Fitting a minibinder to an HPr domain

A leucine on one of the target's helices sits at the middle of this site, offering both a hydrophobic side chain and a backbone open to hydrogen bonding. The target is an HPr domain-containing protein from Fictibacillus, and the binder is an 80-residue helical minibinder. All structures and binding outcomes here are computed predictions, not measurements.

Target sequence: MKVIAKKPIYSKNAGQFVQFTSRFEEPVYVKKGEKTADGKSLLGLIALSIQPGQEIEITSSADLSGLQNQLFQSDLFENAE

Starting binder: SDEEEEEAILAFIAEVAEMAAGLGMTEEEIEDDADRYLDRLADQSGGSERVRRKMRRIKRRAKKIIREVMAAAAAEEEES

Predicted starting complex, target first:
């Protein structure tokens, strides 16, 4: 799943992102450019330095449609495609 | 240098630990997050004996920093 950030993923926004991803038992990964982080890790996400307008890819063996809806409804991300 | 990289990693962990405490994360949650983050960094660096030894040292220092951050956060709450 590819999405574009609408807000900096830092502080409260990063915490909210982790709340959404932590509901999955399956691993969730986030990629920005060449860097990949654990999508359930606050440190990992902040280390990616995701800024508004930047594209990330979120991958998992889980169905991520529910996560996608939460990210859009919270106004953290928008559709990349 | 290795020393500059280690200090940069620890400064980053300290900054995020302060943020995490403000978000209501427990000391254990922050330590677990840091342990997983550092394990991933070690894996991305090839996992040599030198890298593993460096990461064990960084993990010990990070736990101390996280404990200090949590103690400072608790003291500030008591004053408010």
């Amino acid at each position: 799943m590819k999405v574009i950030a609408k807000k900096p993923i830092y502080s409260k926004n990063a915490g909210q992102f982790v709340q959404f991803t932590s509901r999955f038992e399956e691993p969730v990964y986030v990629k920005k450019g060449e860097k990949t982080a654990d999508g359930k890790s606050l440190l990992g996400l902040i280390a990616l330095s995701i800024q508004p307008g930047q594209e990330i890819e979120i991958t998992s063996s889980a169905d991520l449609s529910g996560l996608q809806n939460q990210l859009f409804q919270s106004d953290l991300f928008e559709n990349a495609e | 240098s290795d020393e500059e990289e280690e200090e940069a990693i620890l400064a980053f962990i300290a900054e995020v630990a302060e943020m995490a405490a403000g978000l209501g994360m427990t000391e254990e949650e922050i330590e677990d997050d840091a342990d997983r983050y550092l394990d991933r960094l070690a894996d991305q660096s090839g996992g040599s004996e030198r890298v593993r030894r460096k990461m064990r040292r960084i993990k010990r220092r990070a736990k101390k920093i996280i404990r200090e951050v949590m103690a400072a956060a608790a003291a500030e709450e008591e004053e408010s």

That leucine is L43. From binder helix 1, F12, I13 and V16 cover the target patch of L42, L43, I46 and A47, while E15, M19 and L23 meet the target loop from Y10 to K12. From helix 2, D33 hydrogen bonds to target S41 and the backbone of L42 and L43, Y37 lies against target L43, R36 forms a salt bridge with target D38, and R40 reaches the target's strands. Mutations always refer to the binder, and each variant is compared with the running best, initially the starting design.

What happens when F12W, D33A, R36D and Y37A are made together?

Result: The variant is computed to be strongly unfavorable, with no reliable binding pose. The alanines remove side chains that bonded to or covered target L43, and D36 puts a negative charge where arginine paired with target D38. Either change, or the larger ring at 12, could contribute.

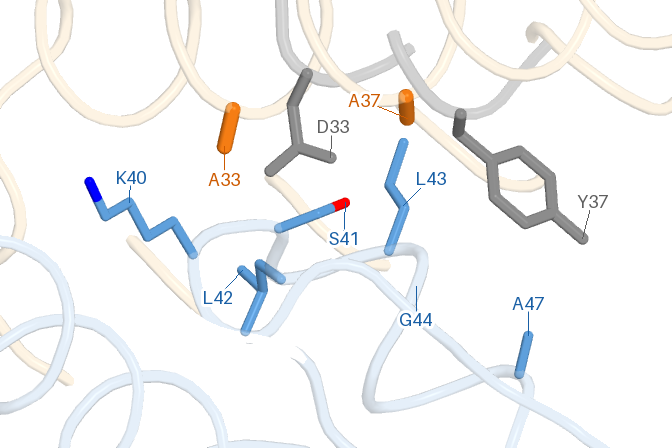
D33A and Y37A near target S41, L42, L43 and G44, with old side chains gray, new ones orange and target residues blue. Throughout, dashed lines are the polar contacts of just the one model drawn; a bond that most other predictions lack is treated as absent in the text.

How does the binder fare with M19N and R40F?

Result: The pair is predicted to destabilize the complex. M19 rested against target Y10, S11 and I46, whereas the shorter, polar asparagine only grazes S11. F40 keeps contact with target Y29 and A37 and exchanges a hydrogen bond to the T36 backbone for packing. Lost coverage at 19 is a plausible cause.

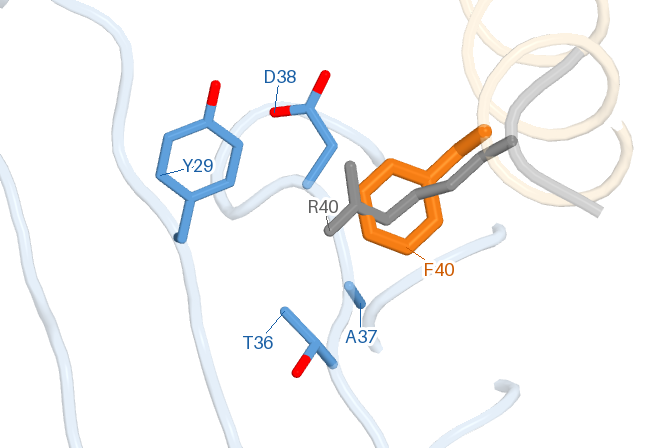
R40F beside target Y29, T36, A37 and D38.

What about D33Y with R40K, both on helix 2?

Result: This combination is computed to be highly unfavorable, and the binder cannot be placed with confidence. Lysine preserves the charge at 40, but tyrosine probably cannot reproduce the close hydrogen bonds that aspartate made to the target backbone.

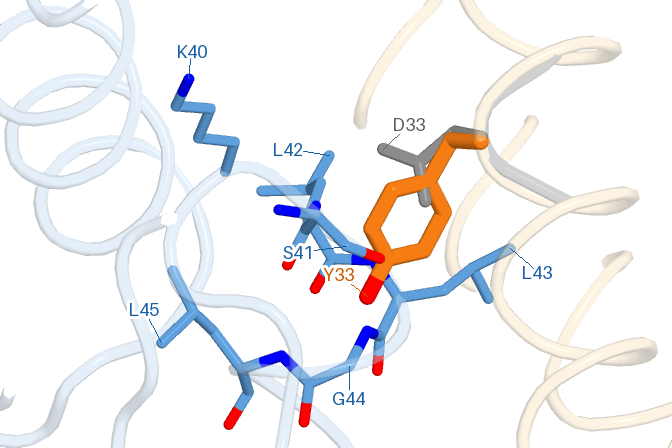
D33Y laid onto the earlier pose, near target S41, L42 and L43.

What do the larger side chains of L23F and A34T do?

Result: They are computed to be unfavorable. F23 retains target S11 and K12 and adds G15 and L42, while T34 presses on target L43, which alanine only brushed. Neighboring binder D33 stops packing against L43, however. The added bulk may disturb the fit, though the contacts do not settle the cause.

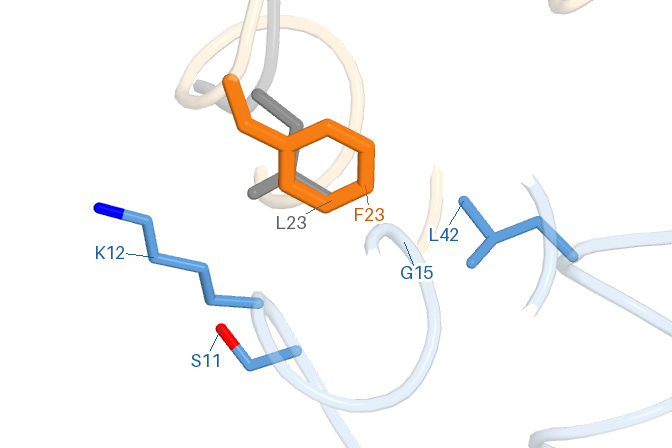
L23F with target S11, K12, G15 and L42.

How does the complex respond to D33E and R36V?

Result: The mutations are predicted to destabilize it greatly, leaving no dependable pose. Glutamate keeps the charge at 33, but its extra carbon may misplace the carboxylate against the target backbone. Valine cannot form the salt bridge with target D38.

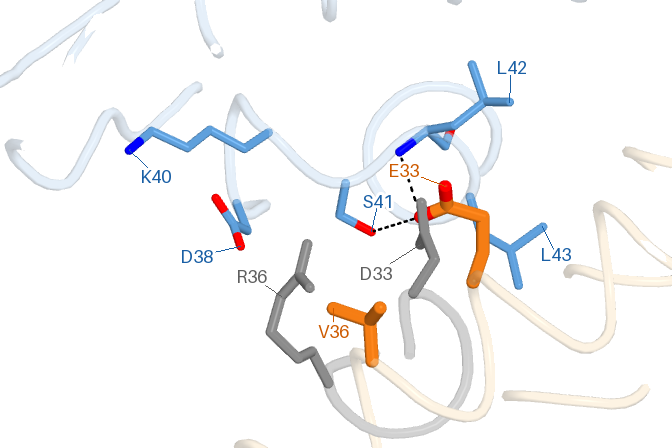
D33E and R36V near target D38, S41, L42 and L43.

What follows from M19A, D33L, A34I and R40E?

Result: The set is computed to be very unfavorable, and its placement is uncertain. Leucine lacks the hydrogen bonding group of D33, alanine removes most of the side chain that covered the target loop, and E40 brings negative charge toward target D38. Their effects cannot be separated.

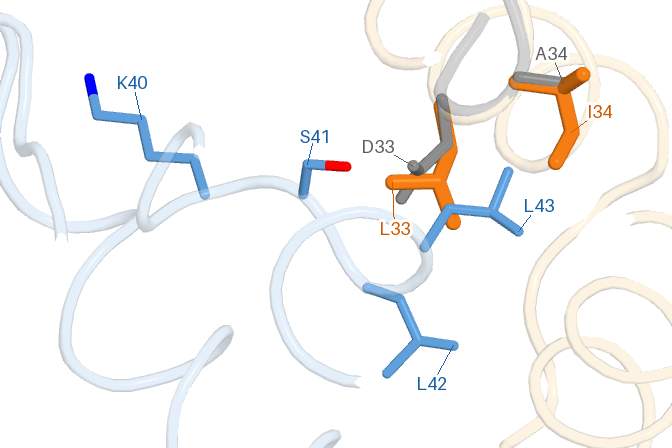
D33L and A34I overlaid on the earlier pose, beside target S41, L42 and L43.

And if the mutations are F12Y, V16F, L23R and R40I?

Result: They are predicted to destabilize the complex severely, and no trustworthy pose emerges. V16 fitted against target L42, L43 and I46, where a phenylalanine ring might be crowded. The new hydroxyl at 12, charge at 23 and branching at 40 could also matter.

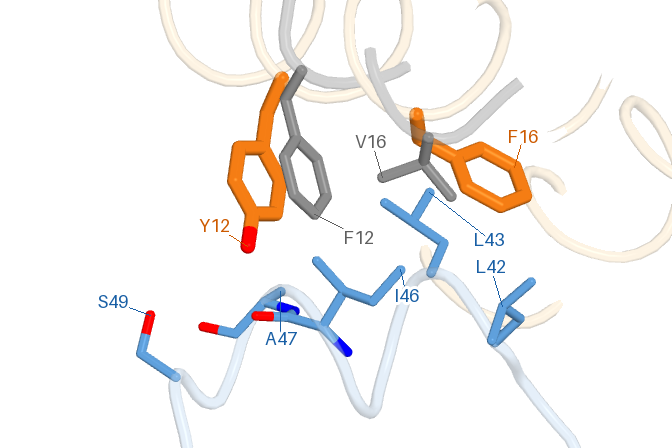
F12Y and V16F near target L42, L43, I46 and A47.

What comes of pairing R40F with S45A?

Result: This variant is computed to be favorable and becomes the running best, carrying both mutations forward. Arginine contacted target Y29 and A37 and bonded to the T36 backbone. Phenylalanine gives up that bond but lies across all three and D38, suggesting that a flat ring suits this strand surface. Position 45 has no lasting target contact, although alanine generally supports a helix.

Elsewhere, binder M25 gains packing with target L42, and R36 with target D38 and K40, while D33 and Y37 lose packing with target L43 and A47, respectively. Neither mutation is tested alone, but this result points to M19N as the likelier liability in the earlier R40F variant.

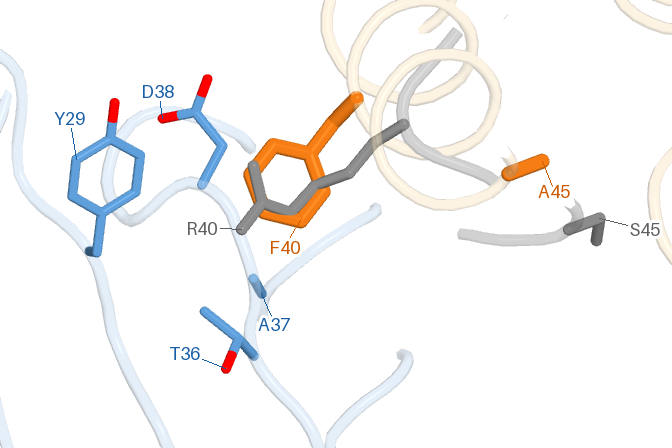
R40F and S45A, with target Y29, T36, A37 and D38.

On this new background, what do F12L, I13R, V16A and Q44H do?

Result: They are computed to be strongly unfavorable, with no clear binding arrangement. The first three shrink or add charge to side chains that covered target L43, probably eroding the hydrophobic center. Q44H also replaces a residue that hydrogen bonded to the backbone of target T36.

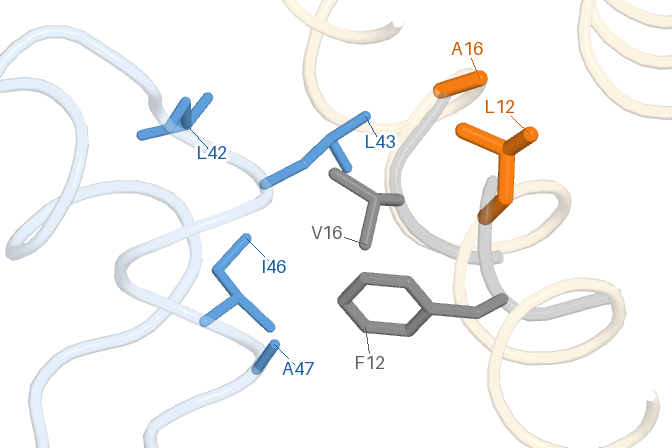
F12L and V16A beside target L42, L43, I46 and A47.

How do F12Y, M19Y, L23E and R36T fare?

Result: Together they are predicted to destabilize the complex sharply, and the pose is unresolved. A bulky ring and an acid replace the aliphatic residues facing the target loop, while threonine cannot maintain the salt bridge to target D38. Any of these could be costly.

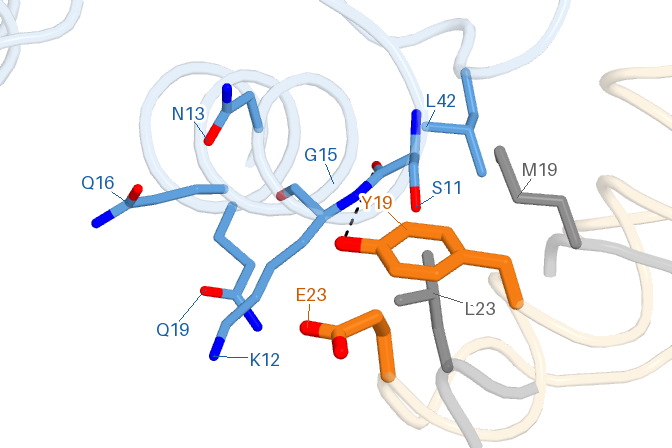
M19Y and L23E near target S11, K12, G15 and L42.

What is the effect of F12H, L23I, D39N and M55I?

Result: The four are predicted to stabilize the complex, and all enter the running best. H12 keeps phenylalanine's contacts with target L43, I46 and A47 and adds a hydrogen bond to the L43 backbone. I23 meets target S11 and K12 as leucine did, and positions 39 and 55 make no consistent target contact. A compact ring that both packs and bonds is a reasonable explanation, though it is not isolated here.

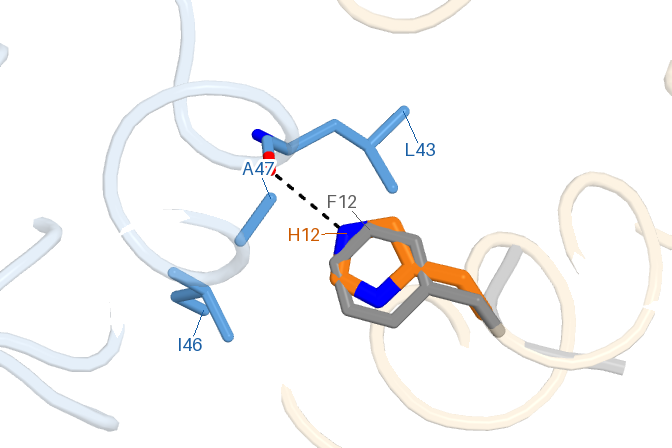
F12H with target L43, I46 and A47.

What if M19N and D33Y are now combined?

Result: The pairing is computed to be highly unfavorable and yields no credible pose. Both mutations appeared in earlier losing variants, and together they probably sacrifice coverage of the target loop along with the bonds to the backbone of target L42 and L43.

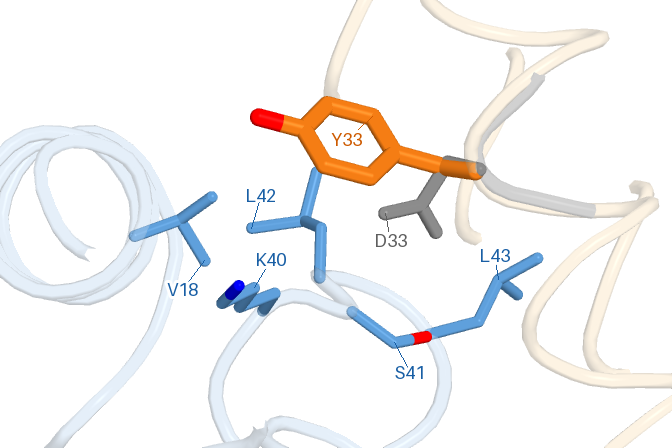
D33Y placed on the earlier pose, near target K40, S41, L42 and L43.

Where do H12F, M19H, A20M and F40K lead?

Result: This variant is predicted to destabilize the complex greatly. F12 loses the backbone bond to target L43. H19 hydrogen bonds to target S11 but leaves L42 and I46, and the lysine at binder position 40 loses target Y29 and D38. M20 gains packing on target L42 and L43, yet V16 loses target L42 and I23 loses target S11. The new contacts apparently cannot make up for the old.

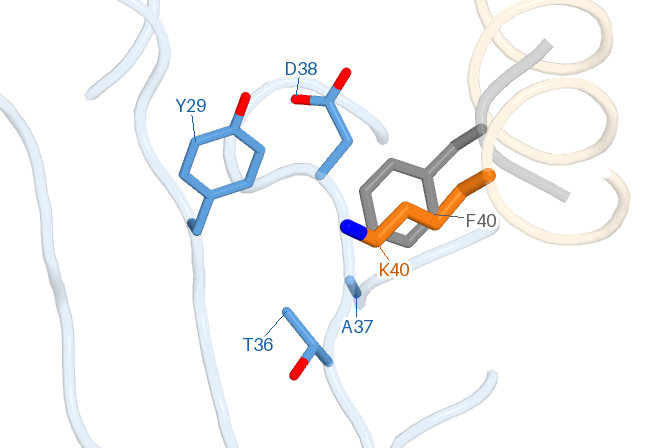
F40K beside target Y29, T36, A37 and D38.

What about A14K, E18R, D43R and A75L, at positions with no regular target contact?

Result: The set is computed to be favorable, and all four join the running best. R43 just brushes target D38 and the others still make no lasting contact, so the contacts do not explain the gain. Replacing a negative charge with a positive one near D38 might help.

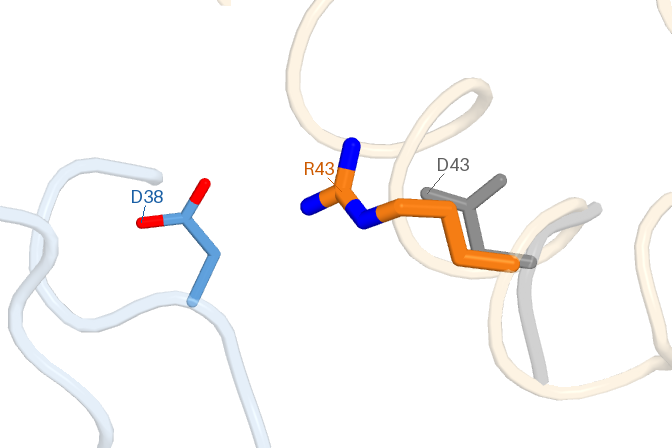
D43R and target D38.

How do the hydrophobic exchanges V16I, M19L, Y37I and F40W turn out?

Result: They are computed to be very unfavorable, with no convincing pose. The original residues covered the target's L42 and L43, its loop and its strands. Since the replacements are also hydrophobic, shape probably matters at one or more of these positions.

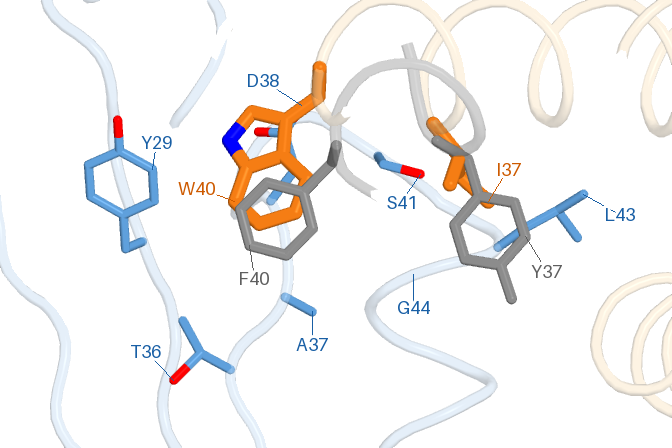
F40W and Y37I near target Y29, D38, L43 and G44.

What happens with M19T, D33Y, A34Q and Y37L?

Result: The variant is predicted to destabilize the complex severely, and its pose is unreliable. It removes the carboxylate that bonded to the target backbone, shortens the residue covering target Y10, S11 and L42, and takes the ring away from target L43 and G44. No single mutation can be blamed.

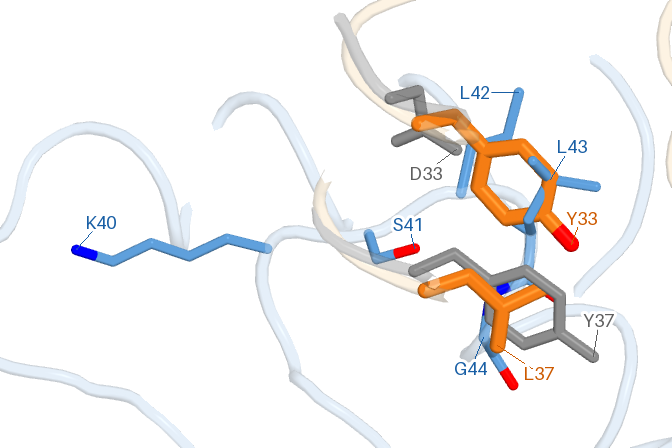
D33Y and Y37L superposed on the earlier pose, near target S41, L42, L43 and G44.

The overall best design carries F12H, A14K, E18R, L23I, D39N, R40F, D43R, S45A, M55I and A75L. It is computed to be far more favorable than the start, with a confidently predicted interface.

Final binder: SDEEEEEAILAHIKEVARMAAGIGMTEEEIEDDADRYLNFLARQAGGSERVRRKIRRIKRRAKKIIREVMAAAALEEEES

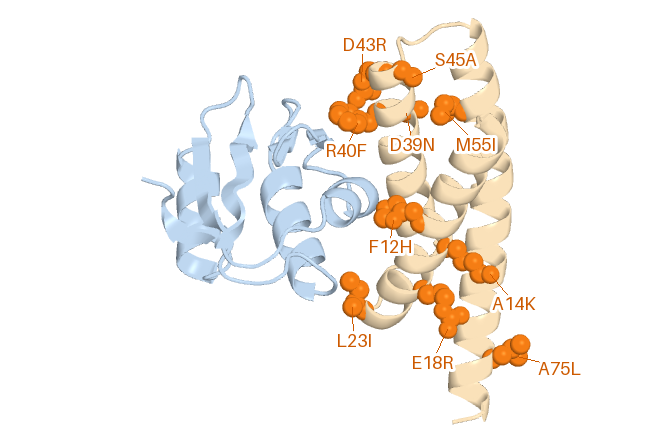
The final complex, with the target pale blue, the binder pale orange and side chains that differ from the start as orange spheres.

What, then, does this target want from a binder? The predictions favor a closely fitted cover over target L42 and L43, supplied by binder I13, V16, M25 and Y37, with a histidine at 12 that both packs and bonds to the backbone. Along the target loop they favor flexible, nonpolar M19 and an aliphatic residue such as I23. On helix 2 they favor the short carboxylate of D33 against the target backbone, positively charged R36 beside target D38, and the flat ring of F40 across the strands.

The predictions argue against replacing V16, M19, D33, R36 or Y37, or enlarging A34, since every variant that does so fares worse, even with similar chemistry. Because the mutations always come in groups, these are inferred preferences, and together they favor matching side chain shape and preserving backbone hydrogen bonds over simply adding bulk.